Researcher: The starting design is an 86-residue minibinder against molybdopterin-guanine dinucleotide biosynthesis protein B from Desulfobacterales.

Target: MQTIVQIIGQPGSGKTTLVAELVRHFTEKGLCVGTLKHSSHAYELDKPGKDSHLHRQAGACPAAMVNAKMAALYFPASDLTRPEKLIQTYYCHADLVFIEGWISGPYPKIEIWRQRVGKAPLFTHVEKVCALVCDRVPADTGKPCPPIFALDDIPDIAGFIHS

Starting design: SVKQVHGQIQNLLDSISELLYEEDAAIAAELFKLVKKWEASGDDKAFVDALIAFYEKNKDKVSDEFKEYFKELMELFEKKEELRRQ

Modelled complex:
């Protein structure tokens, strides 16, 4: 059974670093780990001037680049590019999938929070936040706080995700 | 197709939600509740009416980036309705 977990947090909280550390931890233990990053900003994912970018500008859907080491596939956002669909289609081999962001998404979430970000933790307004990775215990918000882990406690965080 | 445009609406709503959580999590949570109600009902007309009310309530508290997304969102619902009539 595949485990899917979202890593959420405000800008500057350390989402990408936490994802990378967790991926390293589980990969070293022999698991196959996939990742997906959700971005709120619409920008081109391939570089202008690349063959795939020229093909897309001409109307191709999809466009791909393939070489001896890897492949990339580019197509416009649609029902087929929703994270659930991408995971269903391309991540069947993964034991674990980490989604960076996608606060509105349906999966269990781990929030990374730092006091210096200057905003309250998202768990006060976001459902399914099952753990908080943080540098300070947040002020009482009147809402139950999920289990807390220190920023550098990767083994305990990993054990919470996949026991 | 109607399914493709519906998916585009869902993708745009996810982007809007991400933006609003960065700007004002309470406003974002308000939108999230409307989206969940819409997903359960499938009632596009009721949702569009609720979105317009949500926009009017919050327009002085939200960014220009949100307002651009909102315009795109209304256009997608119009496109979906046009396709449904075919």
């Amino acid at each position: 059974m595949q485990t899917i977990v979202q890593i959420i947090g405000q800008p500057g909280s350390g989402k990408t670093t936490l994802v990378a550390e967790l991926v390293r931890h589980f990969t070293e233990k022999g698991l196959c780990v996939g990742t997906l990053k959700h971005s709120s900003h619409a920008y081109e994912l391939d570089k202008p001037g690349k063959d795939s970018h020229l093909h897309r500008q001409a109307g191709a859907c999809p466009a791909a680049m393939v070489n001896a080491k890897m492949a990339a596939l580019y197509f416009p956002a649609s029902d087929l590019t929703r994270p659930e669909k991408l995971i269903q289609t391309y991540y069947c081999h993964a034991d674990l999938v980490f989604i960076e962001g996608w606060i509105s998404g349906p999966y269990p979430k781990i929030e990374i929070w730092r006091q210096r970000v200057g905003k309250a933790p998202l768990f006060t307004h976001v459902e399914k936040v099952c753990a908080l990775v943080c540098d300070r215990v947040p002020a009482d918000t009147g809402k139950p706080c999920p289990p807390i882990f220190a920023l550098d406690d990767i083994p305990d965080i990993a054990g919470f995700i996949h026991s | 197709s109607v399914k493709q445009v519906h998916g585009q609406i869902q993708n745009l709503l996810d982007s809007i939600s991400e933006l609003l959580y960065e700007e004002d999590a309470a406003i974002a949570a308000e939108l999230f509740k409307l989206v969940k109600k819409w997903e359960a009902s499938g009632d596009d007309k009721a949702f569009v009416d609720a979105l317009i009310a949500f926009y009017e309530k919050n327009k002085d508290k939200v960014s220009d980036e949100f307002k651009e997304y909102f315009k795109e969102l209304m256009e997608l619902f119009e496109k979906k309705e046009e396709l449904r009539r075919q």

How does it sit?

Modeller: All structures and outcomes here come from computational prediction of the complex, not from measurement. The binder's first helix supplies most of the interface, largely against target loops. Its Asn11 and Asp14 engage target Arg82, Glu18 hydrogen-bonds to the backbone of target Trp102 and Ile103, and Tyr21 lies against target Ile103, Leu122 and Val126. The second and fourth helices add further contacts.

Researcher: What happens with Asp14 to Pro and Glu65 to Lys in the binder?

Modeller: The pair ranks lower than the start. Proline gives up the salt bridge to target Arg82 and hydrogen bonds to Trp102 and Ser104, and may distort the first helix. On the fourth, Lys65 loses the hydrogen bond to target His41. Either mutation could be responsible.

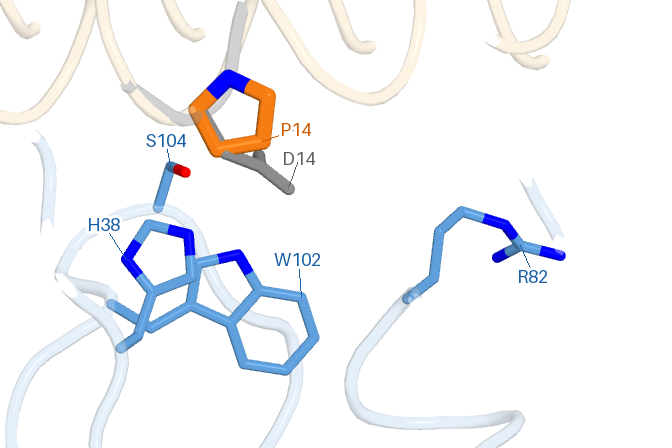
Asp14 to Pro, with the old side chain gray, the new one orange, and target His38, Arg82, Trp102 and Ser104 blue. The close-ups each come from a single predicted structure, whose polar contacts are dashed; the text counts only contacts that most of the models share.

Researcher: And Glu18 to Ala with Tyr21 to Val?

Modeller: Predicted affinity decreases. Alanine cannot make glutamate's hydrogen bonds to the target backbone, and valine keeps target Ile103 and Leu122 but falls short of Val126. Both side chains shrink, and their effects cannot be separated here.

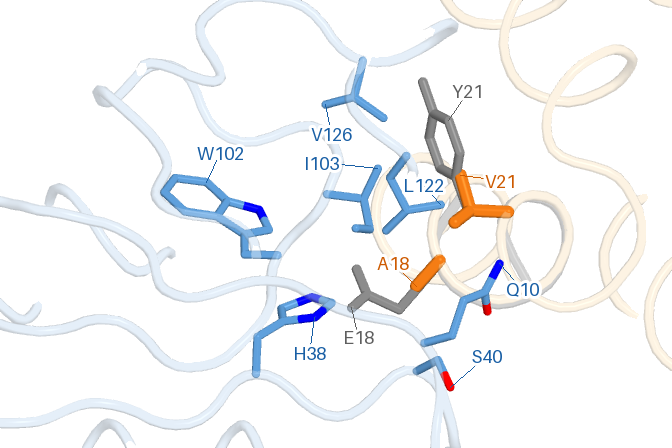
Glu18 to Ala and Tyr21 to Val, with target residues including Trp102, Ile103, Leu122 and Val126.

Researcher: What about Leu19 to Pro?

Modeller: It is strongly disfavored by the calculation. Leu19 only grazes target Ser40, yet with proline the binder can no longer be placed reliably. Proline lacks the backbone amide hydrogen a helix uses, so it probably disrupts the main binding helix.

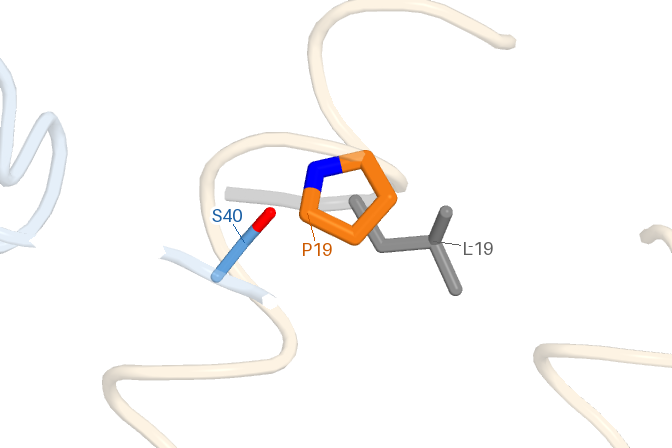
Leu19 to Pro beside target Ser40.

Researcher: How does Glu18 to Asp fare with Phe32 to Asp?

Modeller: Predicted binding is essentially unchanged, so neither is kept. Asp18 preserves the backbone hydrogen bonds and also bonds to target His38, while position 32, on the second helix, largely withdraws from target Ser104. A shorter carboxylate may serve at 18, although opposing effects could cancel.

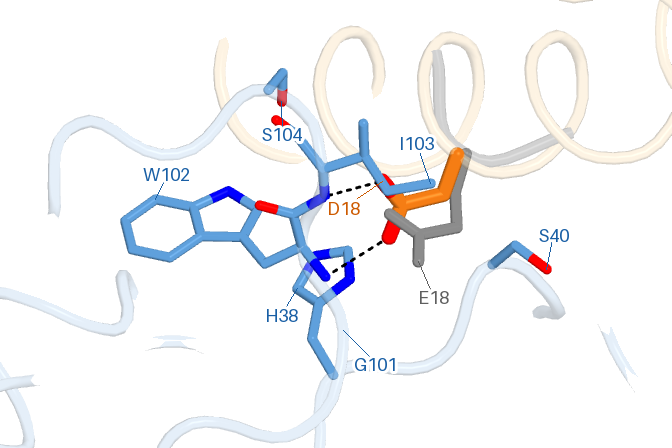
Glu18 to Asp, with target residues including His38, Ser40, Trp102 and Ile103.

Researcher: What does Gly7 to Arg do?

Modeller: The design is predicted to bind more weakly. Arginine adds a salt bridge to target Asp79, which glycine hardly meets, but binder Gln10, Asn11 and Asp14 lose contacts with target Arg82, Ser78 and Trp102, respectively. Accommodating its bulk may shift this stretch of the first helix.

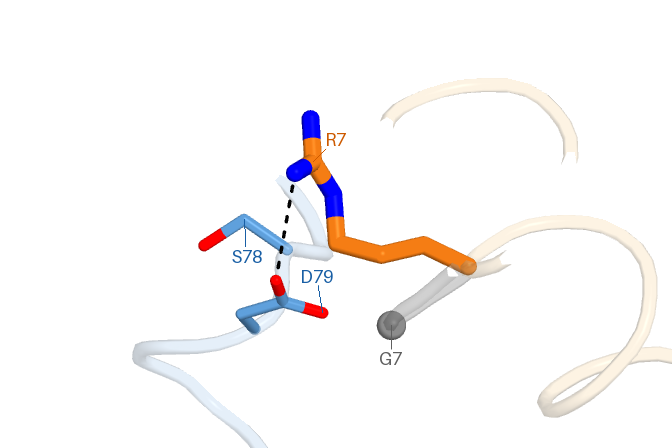
Gly7 to Arg near target Ser78 and Asp79.

Researcher: And Asp14 to Phe?

Modeller: Predicted binding is reduced. The ring rests against target His38, Ser39, Ser40 and Trp102, but aspartate's salt bridge and hydrogen bonds disappear, as does the bond from binder Asn11 to target Arg82. Packing seems a poor substitute for charge pairing at this polar site.

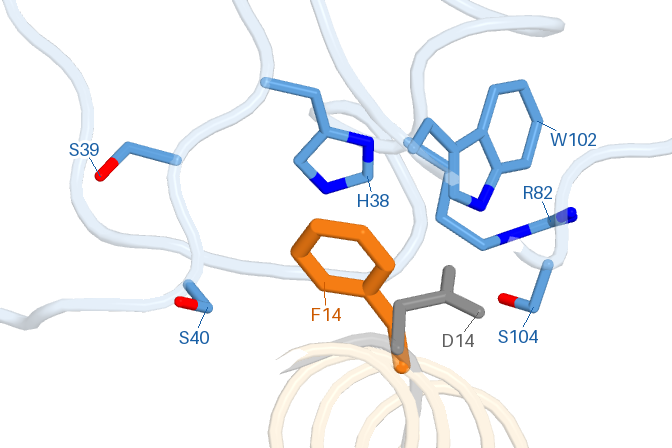
Asp14 to Phe, with target residues including His38, Arg82 and Trp102.

Researcher: What comes of Gln8 to Ile with Ala26 to Glu?

Modeller: This trial ranks about level with the start, which remains the current lead. Position 8 only brushes target Ala77 before and after, with Ser78 now also close. Glu26 meets target His125 more fully than alanine does, with no evident net benefit.

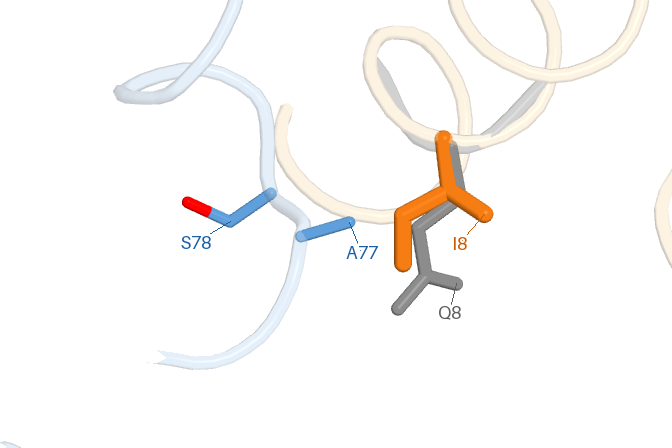
Gln8 to Ile near target Ala77 and Ser78.

Researcher: How about Tyr21 to Met?

Modeller: Predicted affinity decreases sharply. Methionine retains the backbone hydrogen bond to target Gln10 and contact with Ile103 and Leu122 but, like valine, loses Val126. The broad aromatic ring may cover this hydrophobic patch better, though the contacts alone hardly explain so large a drop.

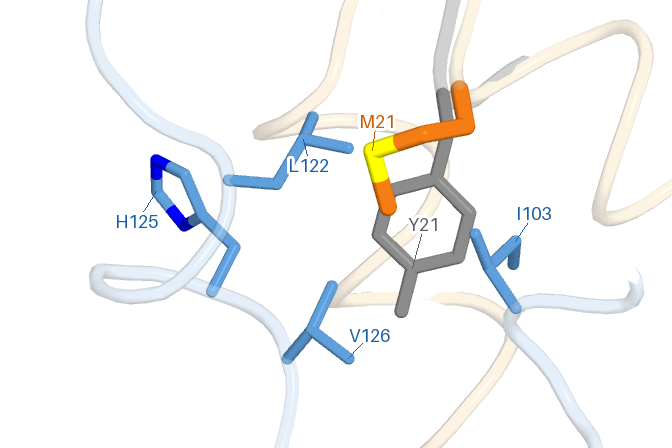
Tyr21 to Met with target Ile103, Leu122, His125 and Val126.

Researcher: And Ser17 to Ile?

Modeller: It is predicted to bind more tightly and becomes the current lead. Serine scarcely reaches target Ser104, whereas isoleucine sits against it. Binder Glu18 also gains contact with target Gly101, and hydrogen bonds form from binder Tyr21 to the target His125 backbone and from binder Glu22 to target Ser40. The larger side chain may fill a gap and seat the helix better.

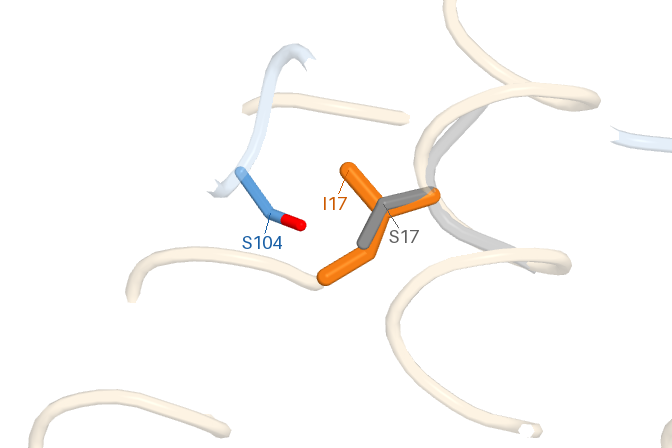
Ser17 to Ile beside target Ser104.

Researcher: With Ile17 in place, what about Asp14 to Ser and Glu22 to Arg?

Modeller: The pair ranks far lower than the current lead. Ser14 still hydrogen-bonds to target Trp102 and Ser104 but has no salt bridge to Arg82. Arg22 keeps glutamate's contacts with target Pro11, Ser40 and Lys119. The missing bridge is a plausible cause, but reversing a charge near that lysine could also matter.

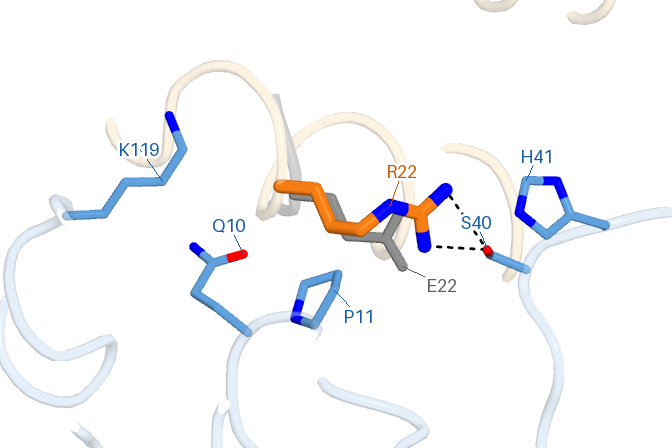
Glu22 to Arg, with target residues including Pro11, Ser40 and Lys119.

Researcher: What follows from Gln10 to Ser and Phe32 to Gln in the binder?

Modeller: Predicted affinity stays about the same, and neither carries forward. Their respective contacts with target Arg82 and Ser104 loosen, while binder Lys36 gains a salt bridge to target Glu127. The loosened contacts may be minor, or the bridge may compensate.

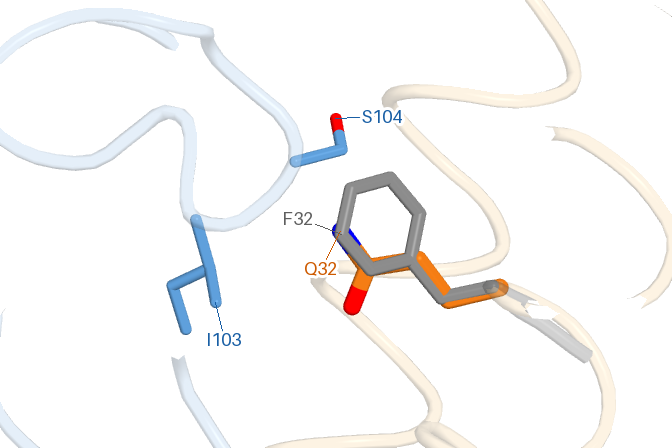
Phe32 to Gln near target Ile103 and Ser104.

Researcher: And Glu22 to Asn alone?

Modeller: It is disfavored by the calculation. The shorter, neutral side chain stays against target Pro11 but loses the hydrogen bond to Ser40, and binder Glu18 loses its bond to the target Ile103 backbone. New polar contacts elsewhere, including a salt bridge from binder Lys3 to target Asp79, apparently do not make up for this.

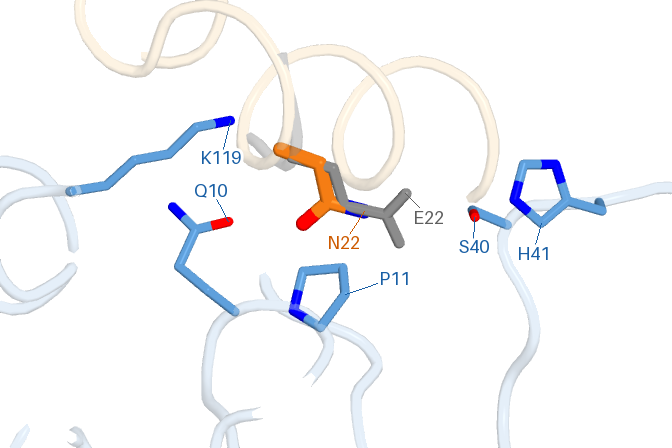
Glu22 to Asn, with target residues including Pro11, Ser40 and Lys119.

Researcher: How does Ser15 to Thr do with Phe32 to His?

Modeller: Predicted binding is improved, and both join the current lead. Thr15 keeps target Ser40 and also reaches His41, while His32 lies against target Ser104 as phenylalanine does. Binder Tyr21 and Tyr69 lose hydrogen bonds to the target backbone. Threonine's extra methyl group may help, but this trial does not isolate it.

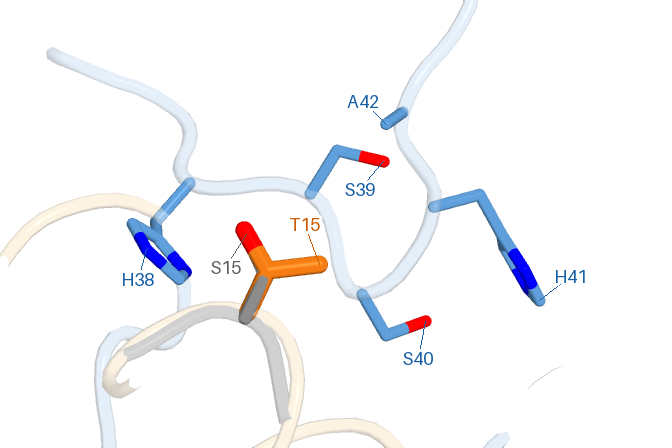
Ser15 to Thr beside the target stretch from His38 to Ala42.

Researcher: What about Ala28 to Gly with Phe70 to His?

Modeller: The pair ranks higher, and both are kept. These positions, on the second and fourth helices, make no persistent target contact before or after. Binder Glu18 gains packing and a hydrogen bond with target His38 while losing its bond to the Ile103 backbone. An indirect adjustment is possible, but the contacts leave the gain unexplained.

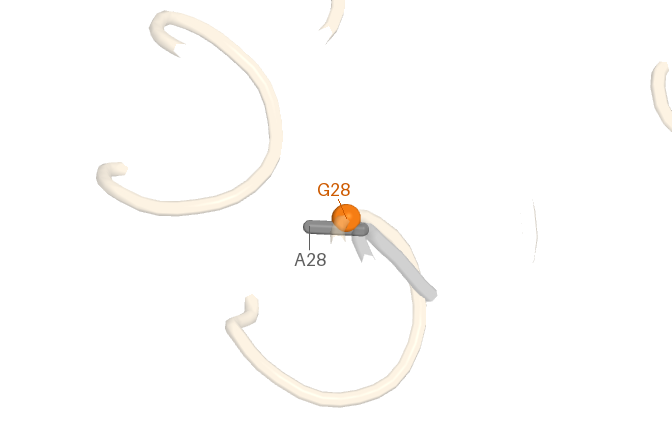
Ala28 to Gly, with no target residue close enough to be drawn.

Researcher: And Asn11 to Asp with Tyr69 to Val?

Modeller: Predicted binding is greatly reduced. Asn11 hydrogen-bonds to target Thr81, Arg82 and the Ser78 backbone, whereas Asp11 has only a salt bridge to Arg82. Unlike asparagine, a charged aspartate side chain cannot donate hydrogen bonds. Val69 also loses tyrosine's packing and hydrogen bond with target Ala42, so the blame may be shared.

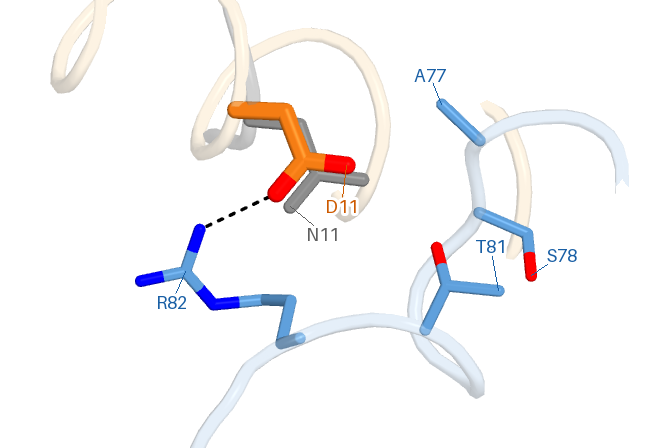
Asn11 to Asp with target Ala77, Ser78, Thr81 and Arg82.

Researcher: Which design ranks highest overall?

Modeller: The one carrying Ser17 to Ile, Ser15 to Thr, Phe32 to His, Ala28 to Gly and Phe70 to His. It ranks far higher than the start, and its interface is predicted with confidence.

Final design: SVKQVHGQIQNLLDTIIELLYEEDAAIGAELHKLVKKWEASGDDKAFVDALIAFYEKNKDKVSDEFKEYHKELMELFEKKEELRRQ

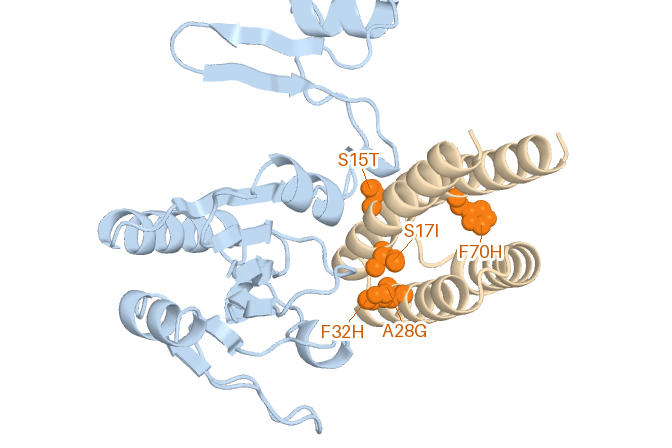
The whole final complex, with the target pale blue, the binder pale orange and side chains that differ from the start as orange spheres.

Researcher: So what does this target want from a binder?

Modeller: The predictions favor an unbroken first helix that offers polar groups to the target's loops and an aromatic ring to its hydrophobic patch. On the binder, that means aspartate at 14 for target Arg82, isoleucine at 17 against target Ser104, tyrosine at 21 across target Ile103, Leu122 and Val126, and glutamate at 22 reaching target Ser40.

Paired mutations give less certain support to binder Asn11 as a hydrogen-bond partner, Thr15 near target His41, a carboxylate at binder position 18, and binder Tyr69 against target Ala42. Binder position 32 appears tolerant.

The predictions argue against proline in the first helix, arginine at 7, removing the charge at 14, and smaller side chains at 21 or 22. They tend not to reward a new salt bridge or extra packing that comes at the expense of the existing hydrogen-bond network.